The target was a YbaK/aminoacyl-tRNA synthetase-associated domain-containing protein from Bacillota. Its site combined a helical surface, part hydrophobic and part polar, with an acidic loop. The binder was an antibody Fv.

Target sequence: MDLAHPEWNAKNLFIRDDKKRHYYLISVKGDKRVDLKTFRKRYGLRALSFASENDLLTIMGLTPGSVTPLGLLNDADCKVHFYLDAEFVGNLIGVHPNDNTATVWLNADTLVNLIKAHGNDVDIVELNG

Starting Fv: VH: QVQLQESGPGLVKPSETLSLTCTVSGFLVSDAVVHWVRQAPGKGLEWLGVIFGALITEYNTPFTSRLTISVDTSKNQFSLKLSSVTAADTAVYYCARMDKKVLDHWGQGTLVTVSS VL: EIVLTQSPDFQSVTPKEKVTITCRASQSVSKNLHWYQQKPDQSPKLLIKHASELVSGIPSRFSGSGSGTDFTLTINSLEAEDAATYYCQQGHRGQSTFGQGTKLEIK

Folding the sequences together gives this model.
Amino acid sequence: MDLAHPEWNAKNLFIRDDKKRHYYLISVKGDKRVDLKTFRKRYGLRALSFASENDLLTIMGLTPGSVTPLGLLNDADCKVHFYLDAEFVGNLIGVHPNDNTATVWLNADTLVNLIKAHGNDVDIVELNG
Amino acid sequence: QVQLQESGPGLVKPSETLSLTCTVSGFLVSDAVVHWVRQAPGKGLEWLGVIFGALITEYNTPFTSRLTISVDTSKNQFSLKLSSVTAADTAVYYCARMDKKVLDHWGQGTLVTVSS
Amino acid sequence: EIVLTQSPDFQSVTPKEKVTITCRASQSVSKNLHWYQQKPDQSPKLLIKHASELVSGIPSRFSGSGSGTDFTLTINSLEAEDAATYYCQQGHRGQSTFGQGTKLEIK
């Protein structure tokens, strides 16, 4: 895999609440750790866990190992809330197309705008690593 | 102010490639979801395809082998190429912007006639 | 693929009458059903977005309702300028689709 900007490669966490009613995608720089307990308390959410492989396929049209924010364009009901690490703002973000063939580097603001235009809720957040 | 404007030849010969350009203003094509839609004379609206910024395209199933939608970000334009045209491809062609799943802004449309 | 079926295909109407046009989706589209008006030689004009949200500048005699699979466009007191073809459209899943259209003419 050719990583032209390795410092801006994203790690994507597909998360759901304990009632399987609310879904979240959290994108951070690849070396960051996200504590879901801290995250849920900060944003007033229910208990969180990783979404299932079936959720990934049915909601985002993706398979394990290929999670990407571009999969939100397959989220017909716009049920996934996108949380983007503030470190990306004003910088590039590395994402791969839904078929996982290469890394595409685009302005993080462009990604946010496309996801908003699709209809998902988006928040830019400070995430402690 | 959001605007879209189609341009291209009004007459195309059978078996050739129909090529149209949509010039947009008031928004960046690279940040937007934009569509091509056509309407044969006396018929309804037919969705052709979509491009999400300069990243992802999706095409209506009957057109997947003949249709290409692309973006020129430096000119703030997106384009349609439809190969191997026949008289059935005679239509008014529209470009449109989508916001939150609704086509909220349309170009004025351009008639393309496929004829010898 | 989601199919949108409008009813009726055509209606001849008298001014000041209430007109109702329906759109039925083959699968749920939630509230992501939108209505357009098209007059001859013009591009489509958005009237109602997200089932029931009236677009700014559209006369209040137009209204929309529905969710899931069954949607209605209503013109409460038809005016002569409302003679046009009306389309429903969904962008909810995959490929955007349109209903076949409903043509309204003035008697």

The site comprised L70, L73, the D75–C78 loop, strand residue L106, the helix face from D109 to H118, and G119. Binder residues are marked VH or VL, and unmarked residues belong to the target. Numbering is sequential along each chain. All structures and binding changes were computed, and none was checked by measurement.

## Round 1

VH D31P + VL R93K replaced an aspartate hydrogen-bonded to T110 and N113 and an arginine resting against A76. Predicted binding was weaker than for the starting design, which remained the current lead. No reliable pose emerged, but proline's inability to make those side-chain bonds may have contributed.

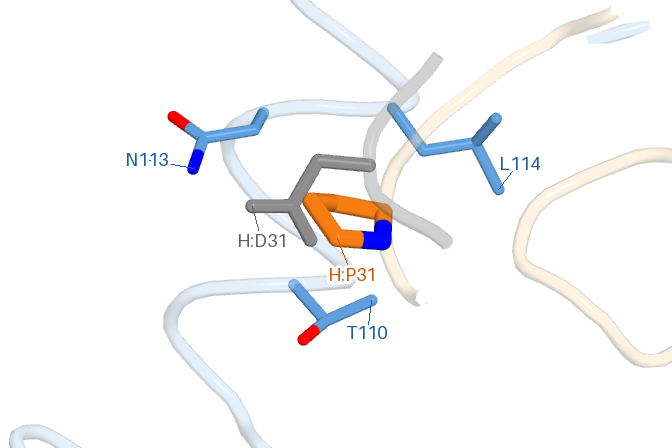
VH D31P near T110 and N113, with the old side chain gray, the new one orange and target residues blue. Here and below, any dashes link polar atoms that lie close in one sampled model; only those that persist from model to model count as bonds in the text.

## Round 2

VH F52L + VH E58N changed a ring lying against L73 and a glutamate with no lasting target contact. Computed binding went down. The pose was uncertain, though leucine may have covered L73 less fully than phenylalanine.

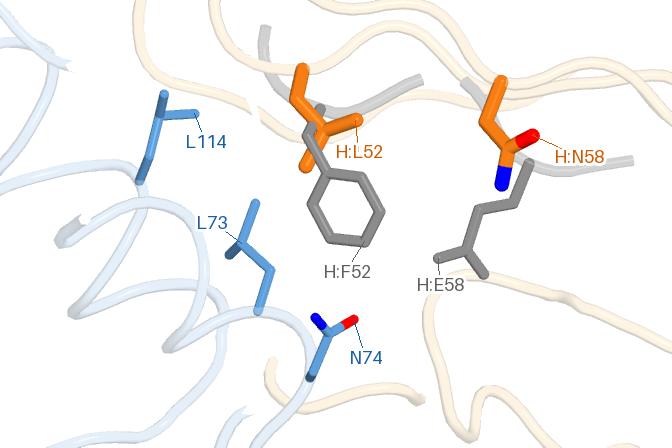
VH F52L + VH E58N with L73, N74 and L114.

## Round 3

In VH S30I + VH K100R, the serine had grazed T110 and L114, while the lysine had met G119 and bonded backbone to backbone with A117. Predicted binding was much stronger, and this became the current lead.

Isoleucine made the same light contacts, and arginine kept only the backbone bond. Elsewhere, VH V33 reached A117, and VH K101 gained contact with C78 and a backbone bond to A117. VH D31 lost its bond to N113, and VH I56 left L70. The binder may have settled better around the helix end, but neither change was tested alone.

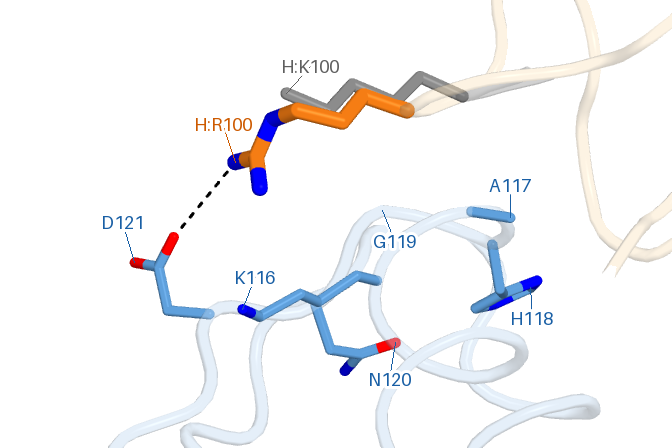
VH K100R with K116, A117, H118 and G119.

## Round 4

VH G53L + VH I56L altered residues that brushed L114 and L73, respectively. The pair was predicted to destabilize the complex greatly. No dependable structure resulted; the glycine position may have lacked room for leucine.

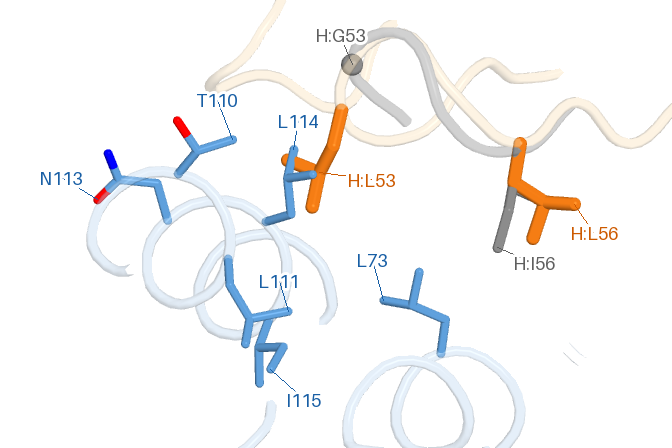
VH G53L + VH I56L laid onto the earlier pose, with L73, T110 and L114.

## Round 5

VH G53E + VH D99E changed that glycine again, along with an aspartate skimming K116 and A117. Computed binding fell sharply. The pose was unresolved, but a charge beside hydrophobic L114 would plausibly be costly.

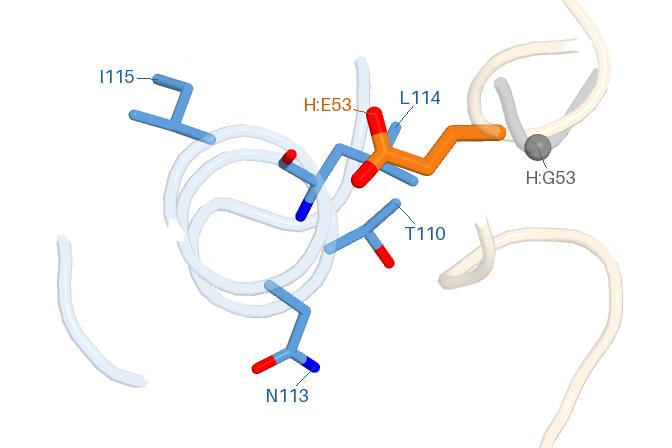
VH G53E laid onto the earlier pose, with T110, N113 and L114.

## Round 6

VH D31H + VL H92Y replaced an aspartate that bonded to T110 and touched N113, and a histidine set against A76. Computed binding went up, and both changes were carried forward.

VH H31 kept the T110 bond while lying across D109, T110 and N113. VL Y92 covered A76 and D77 and hydrogen-bonded to D77, although VH K101 lost its bond to the A76 backbone. Broader ring contacts, or removal of a negative charge near D109, could explain the gain.

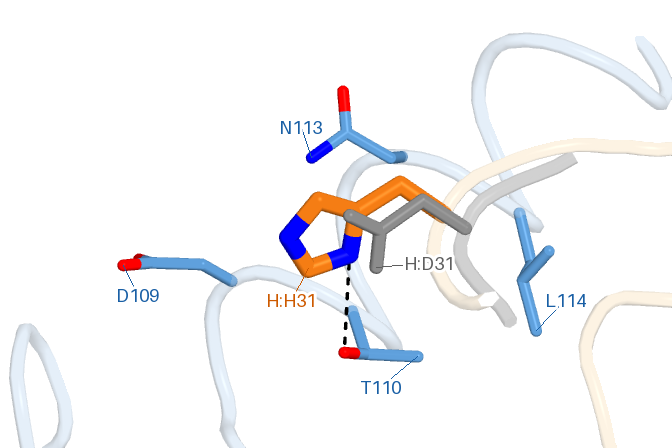
VH D31H with D109, T110 and N113.

## Round 7

VH L55Y + VH R100N exchanged a leucine seated on L114 and the arginine whose backbone bonded to A117. Predicted binding was far weaker. The model gave no trustworthy contacts, leaving crowding by tyrosine and loss of the long basic side chain as possible causes.

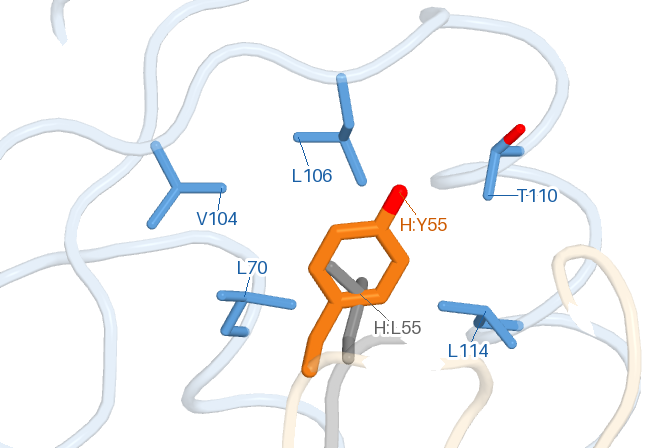
VH L55Y with L70, L106 and L114.

## Round 8

VH L55I + VL R93F changed the same leucine and the arginine beside A76. Computed binding dropped steeply. Isoleucine only grazed L106 and L114, and phenylalanine met L73 instead of A76. Looser hydrophobic packing, or loss of a positive charge near the acidic loop, may have been responsible.

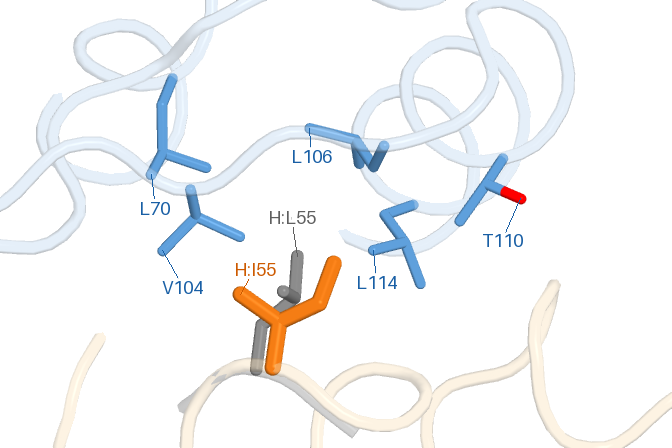
VH L55I with L70, L106 and L114.

## Round 9

VH V33M + VH G53V enlarged the valine against A117 and the glycine near L114. These changes were predicted to destabilize the complex severely. The binder could not be placed reliably, perhaps because the added bulk held it off the helix.

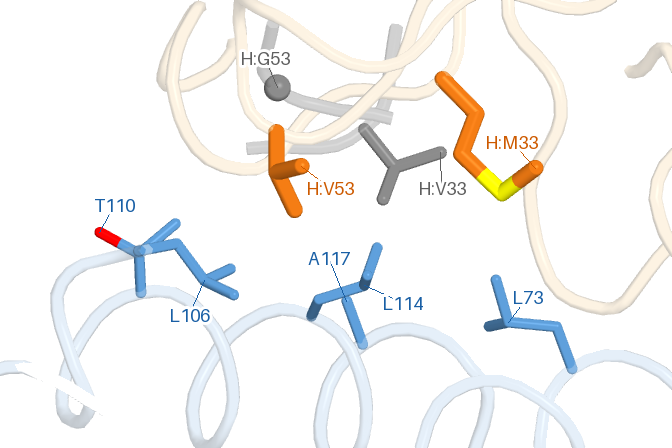
VH V33M + VH G53V with L73, L114 and A117.

## Round 10

VH L55M + VH R100M put methionine at the L114 contact and at the backbone link to A117. Predicted binding was weaker. VH M55 lay against L70 and L106 instead of L114, while VH M100 kept the backbone bond and touched G119. The cost may have come from leaving L114 or losing arginine's charge.

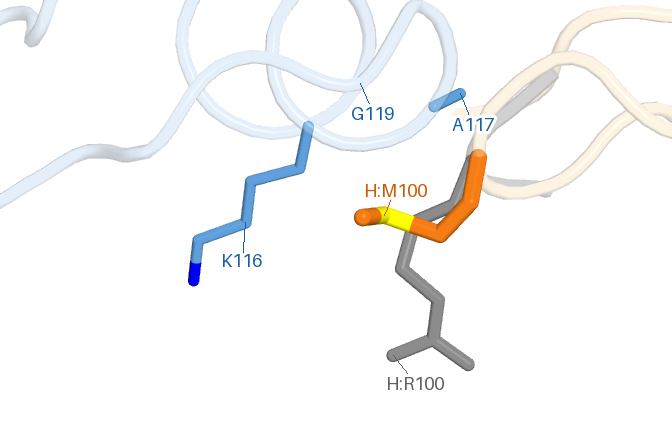
VH R100M with K116, A117 and G119.

## Round 11

VH K101S + VL S30N replaced a lysine that leaned on H118 and bonded to A117 through its backbone, and a serine at the edge of D77. Computed binding went down substantially. The structure was uncertain, but serine was probably too short to replace lysine against H118.

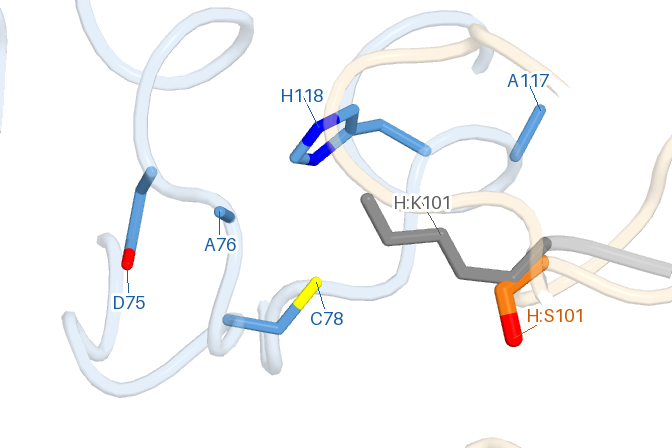
VH K101S with A76, C78, A117 and H118.

## Round 12

VH L55E + VL Y92H changed the leucine on L114 and the tyrosine that covered A76 and bonded to D77. Predicted binding was much weaker, with no credible pose. Earlier leads had tolerated VL H92, so a charge among the target's leucines was the likelier problem, though losing tyrosine may have added to it.

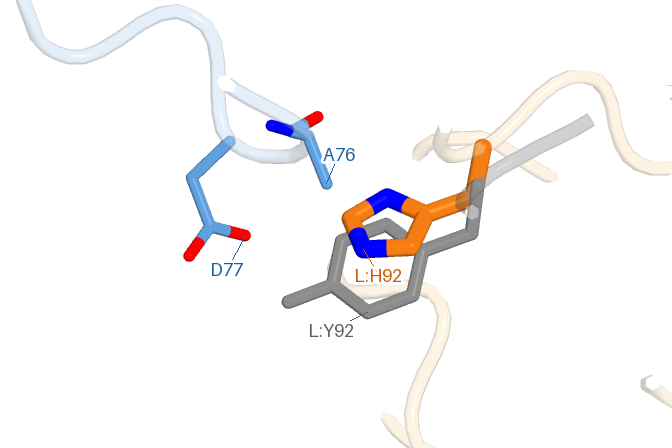
VL Y92H laid onto the earlier pose, with A76 and D77.

## Round 13

VH H31Q + VH D99L swapped the histidine spanning D109, T110 and N113 and an aspartate just reaching A117. Computed binding fell markedly. Glutamine lost D109 and bonded to N113 instead of T110, while leucine still only brushed A117. Reduced helix coverage may have mattered; the contacts did not reveal any cost of the leucine.

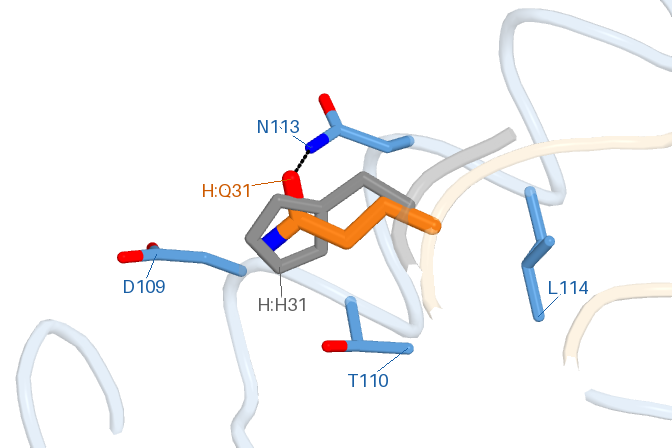
VH H31Q with D109, T110 and N113.

## Round 14

VH G53A + VH R100L altered the glycine beside L114 and the arginine linked to A117. The combination was predicted to destabilize the complex strongly, and its geometry was unclear. Even a methyl group may have disturbed the glycine's loop, although the loss of arginine could also account for the result.

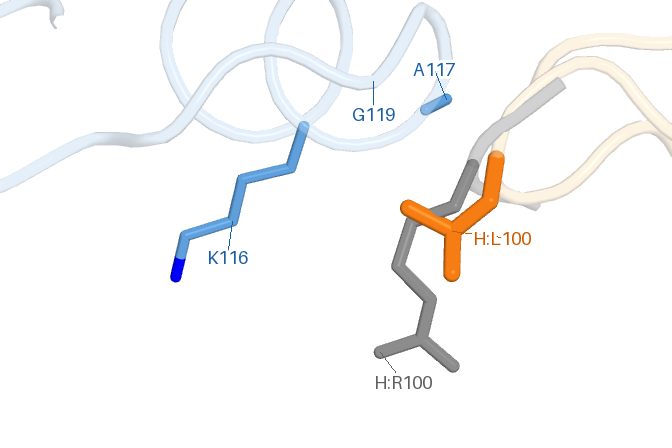
VH R100L with K116, A117 and G119.

## Round 15

VH H31Y + VL Y92F substituted other rings for those hydrogen-bonded to T110 and D77. Predicted binding was far weaker. No firm pose was obtained, but phenylalanine lacked the hydroxyl that probably engaged D77, and tyrosine may have fitted the helix less well than histidine.

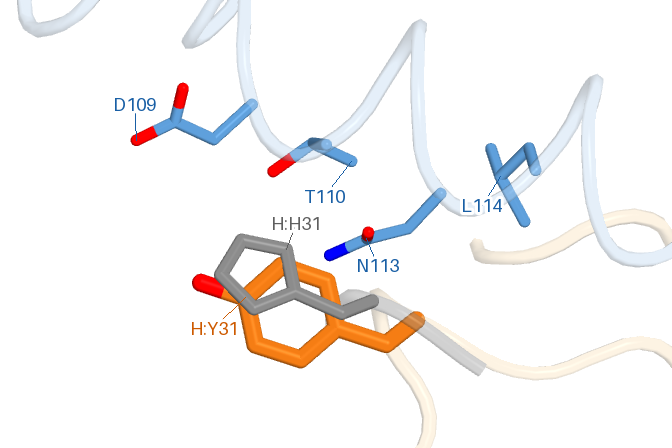
VH H31Y with D109, T110 and N113.

## Round 16

VL N32I + VL G94M changed an asparagine grazing A76 and a glycine without steady target contact. The pair was predicted to stabilize the complex and was kept. Isoleucine still just reached A76, and methionine lightly touched L73. Extra nonpolar surface at the rim may have helped, though such faint contacts did not fully explain the gain.

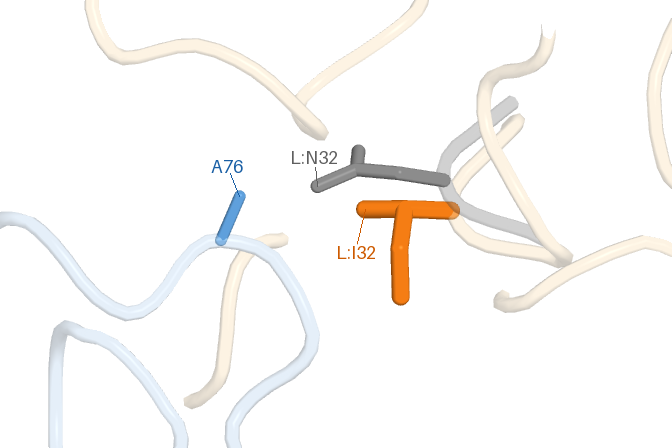
VL N32I with A76.

## Overall best design

The round 16 variant ranked highest, with much stronger predicted binding than the start. It carried VH S30I + VH D31H + VH K100R + VL N32I + VL H92Y + VL G94M, and its interface was modelled with confidence.

Final Fv: VH: QVQLQESGPGLVKPSETLSLTCTVSGFLVIHAVVHWVRQAPGKGLEWLGVIFGALITEYNTPFTSRLTISVDTSKNQFSLKLSSVTAADTAVYYCARMDRKVLDHWGQGTLVTVSS VL: EIVLTQSPDFQSVTPKEKVTITCRASQSVSKILHWYQQKPDQSPKLLIKHASELVSGIPSRFSGSGSGTDFTLTINSLEAEDAATYYCQQGYRMQSTFGQGTKLEIK

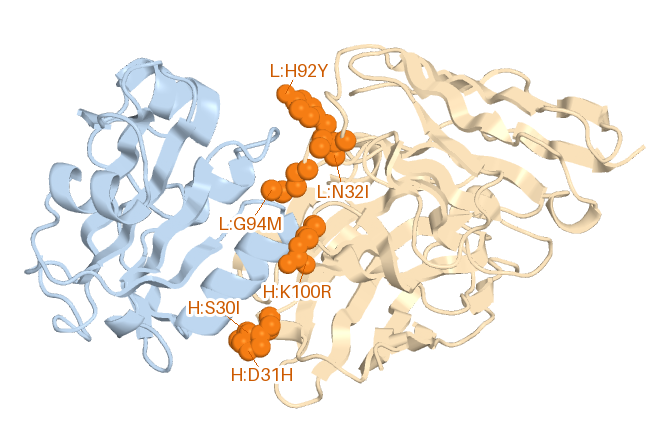
The final complex, with the target pale blue, the binder pale orange and side chains differing from the start as orange spheres.

## What the predictions favored

Because changes came in pairs, preferences at single positions remained inferences. Along the helix, the predictions favored a compact, hydrogen-bonding ring at VH H31 and a small hydrophobic side chain at VH V33. The target's leucines suited an aromatic VH F52 against L73 and an aliphatic VH L55 against L114.

At the helix end, long basic residues were favored: VH R100 and VH K101 both bonded to the A117 backbone, and the lysine also engaged C78 and H118. The acidic loop suited a hydroxyl-bearing ring at VL Y92, covering A76 and bonding to D77. Hydrophobic residues at VH 30, VL 32 and VL 94 accompanied gains at the rim.

The predictions argued against adding any side chain at VH G53, reshaping or charging VH L55, removing the basic side chains at VH 100 and VH 101, and giving up the hydrogen bonds to T110 and D77.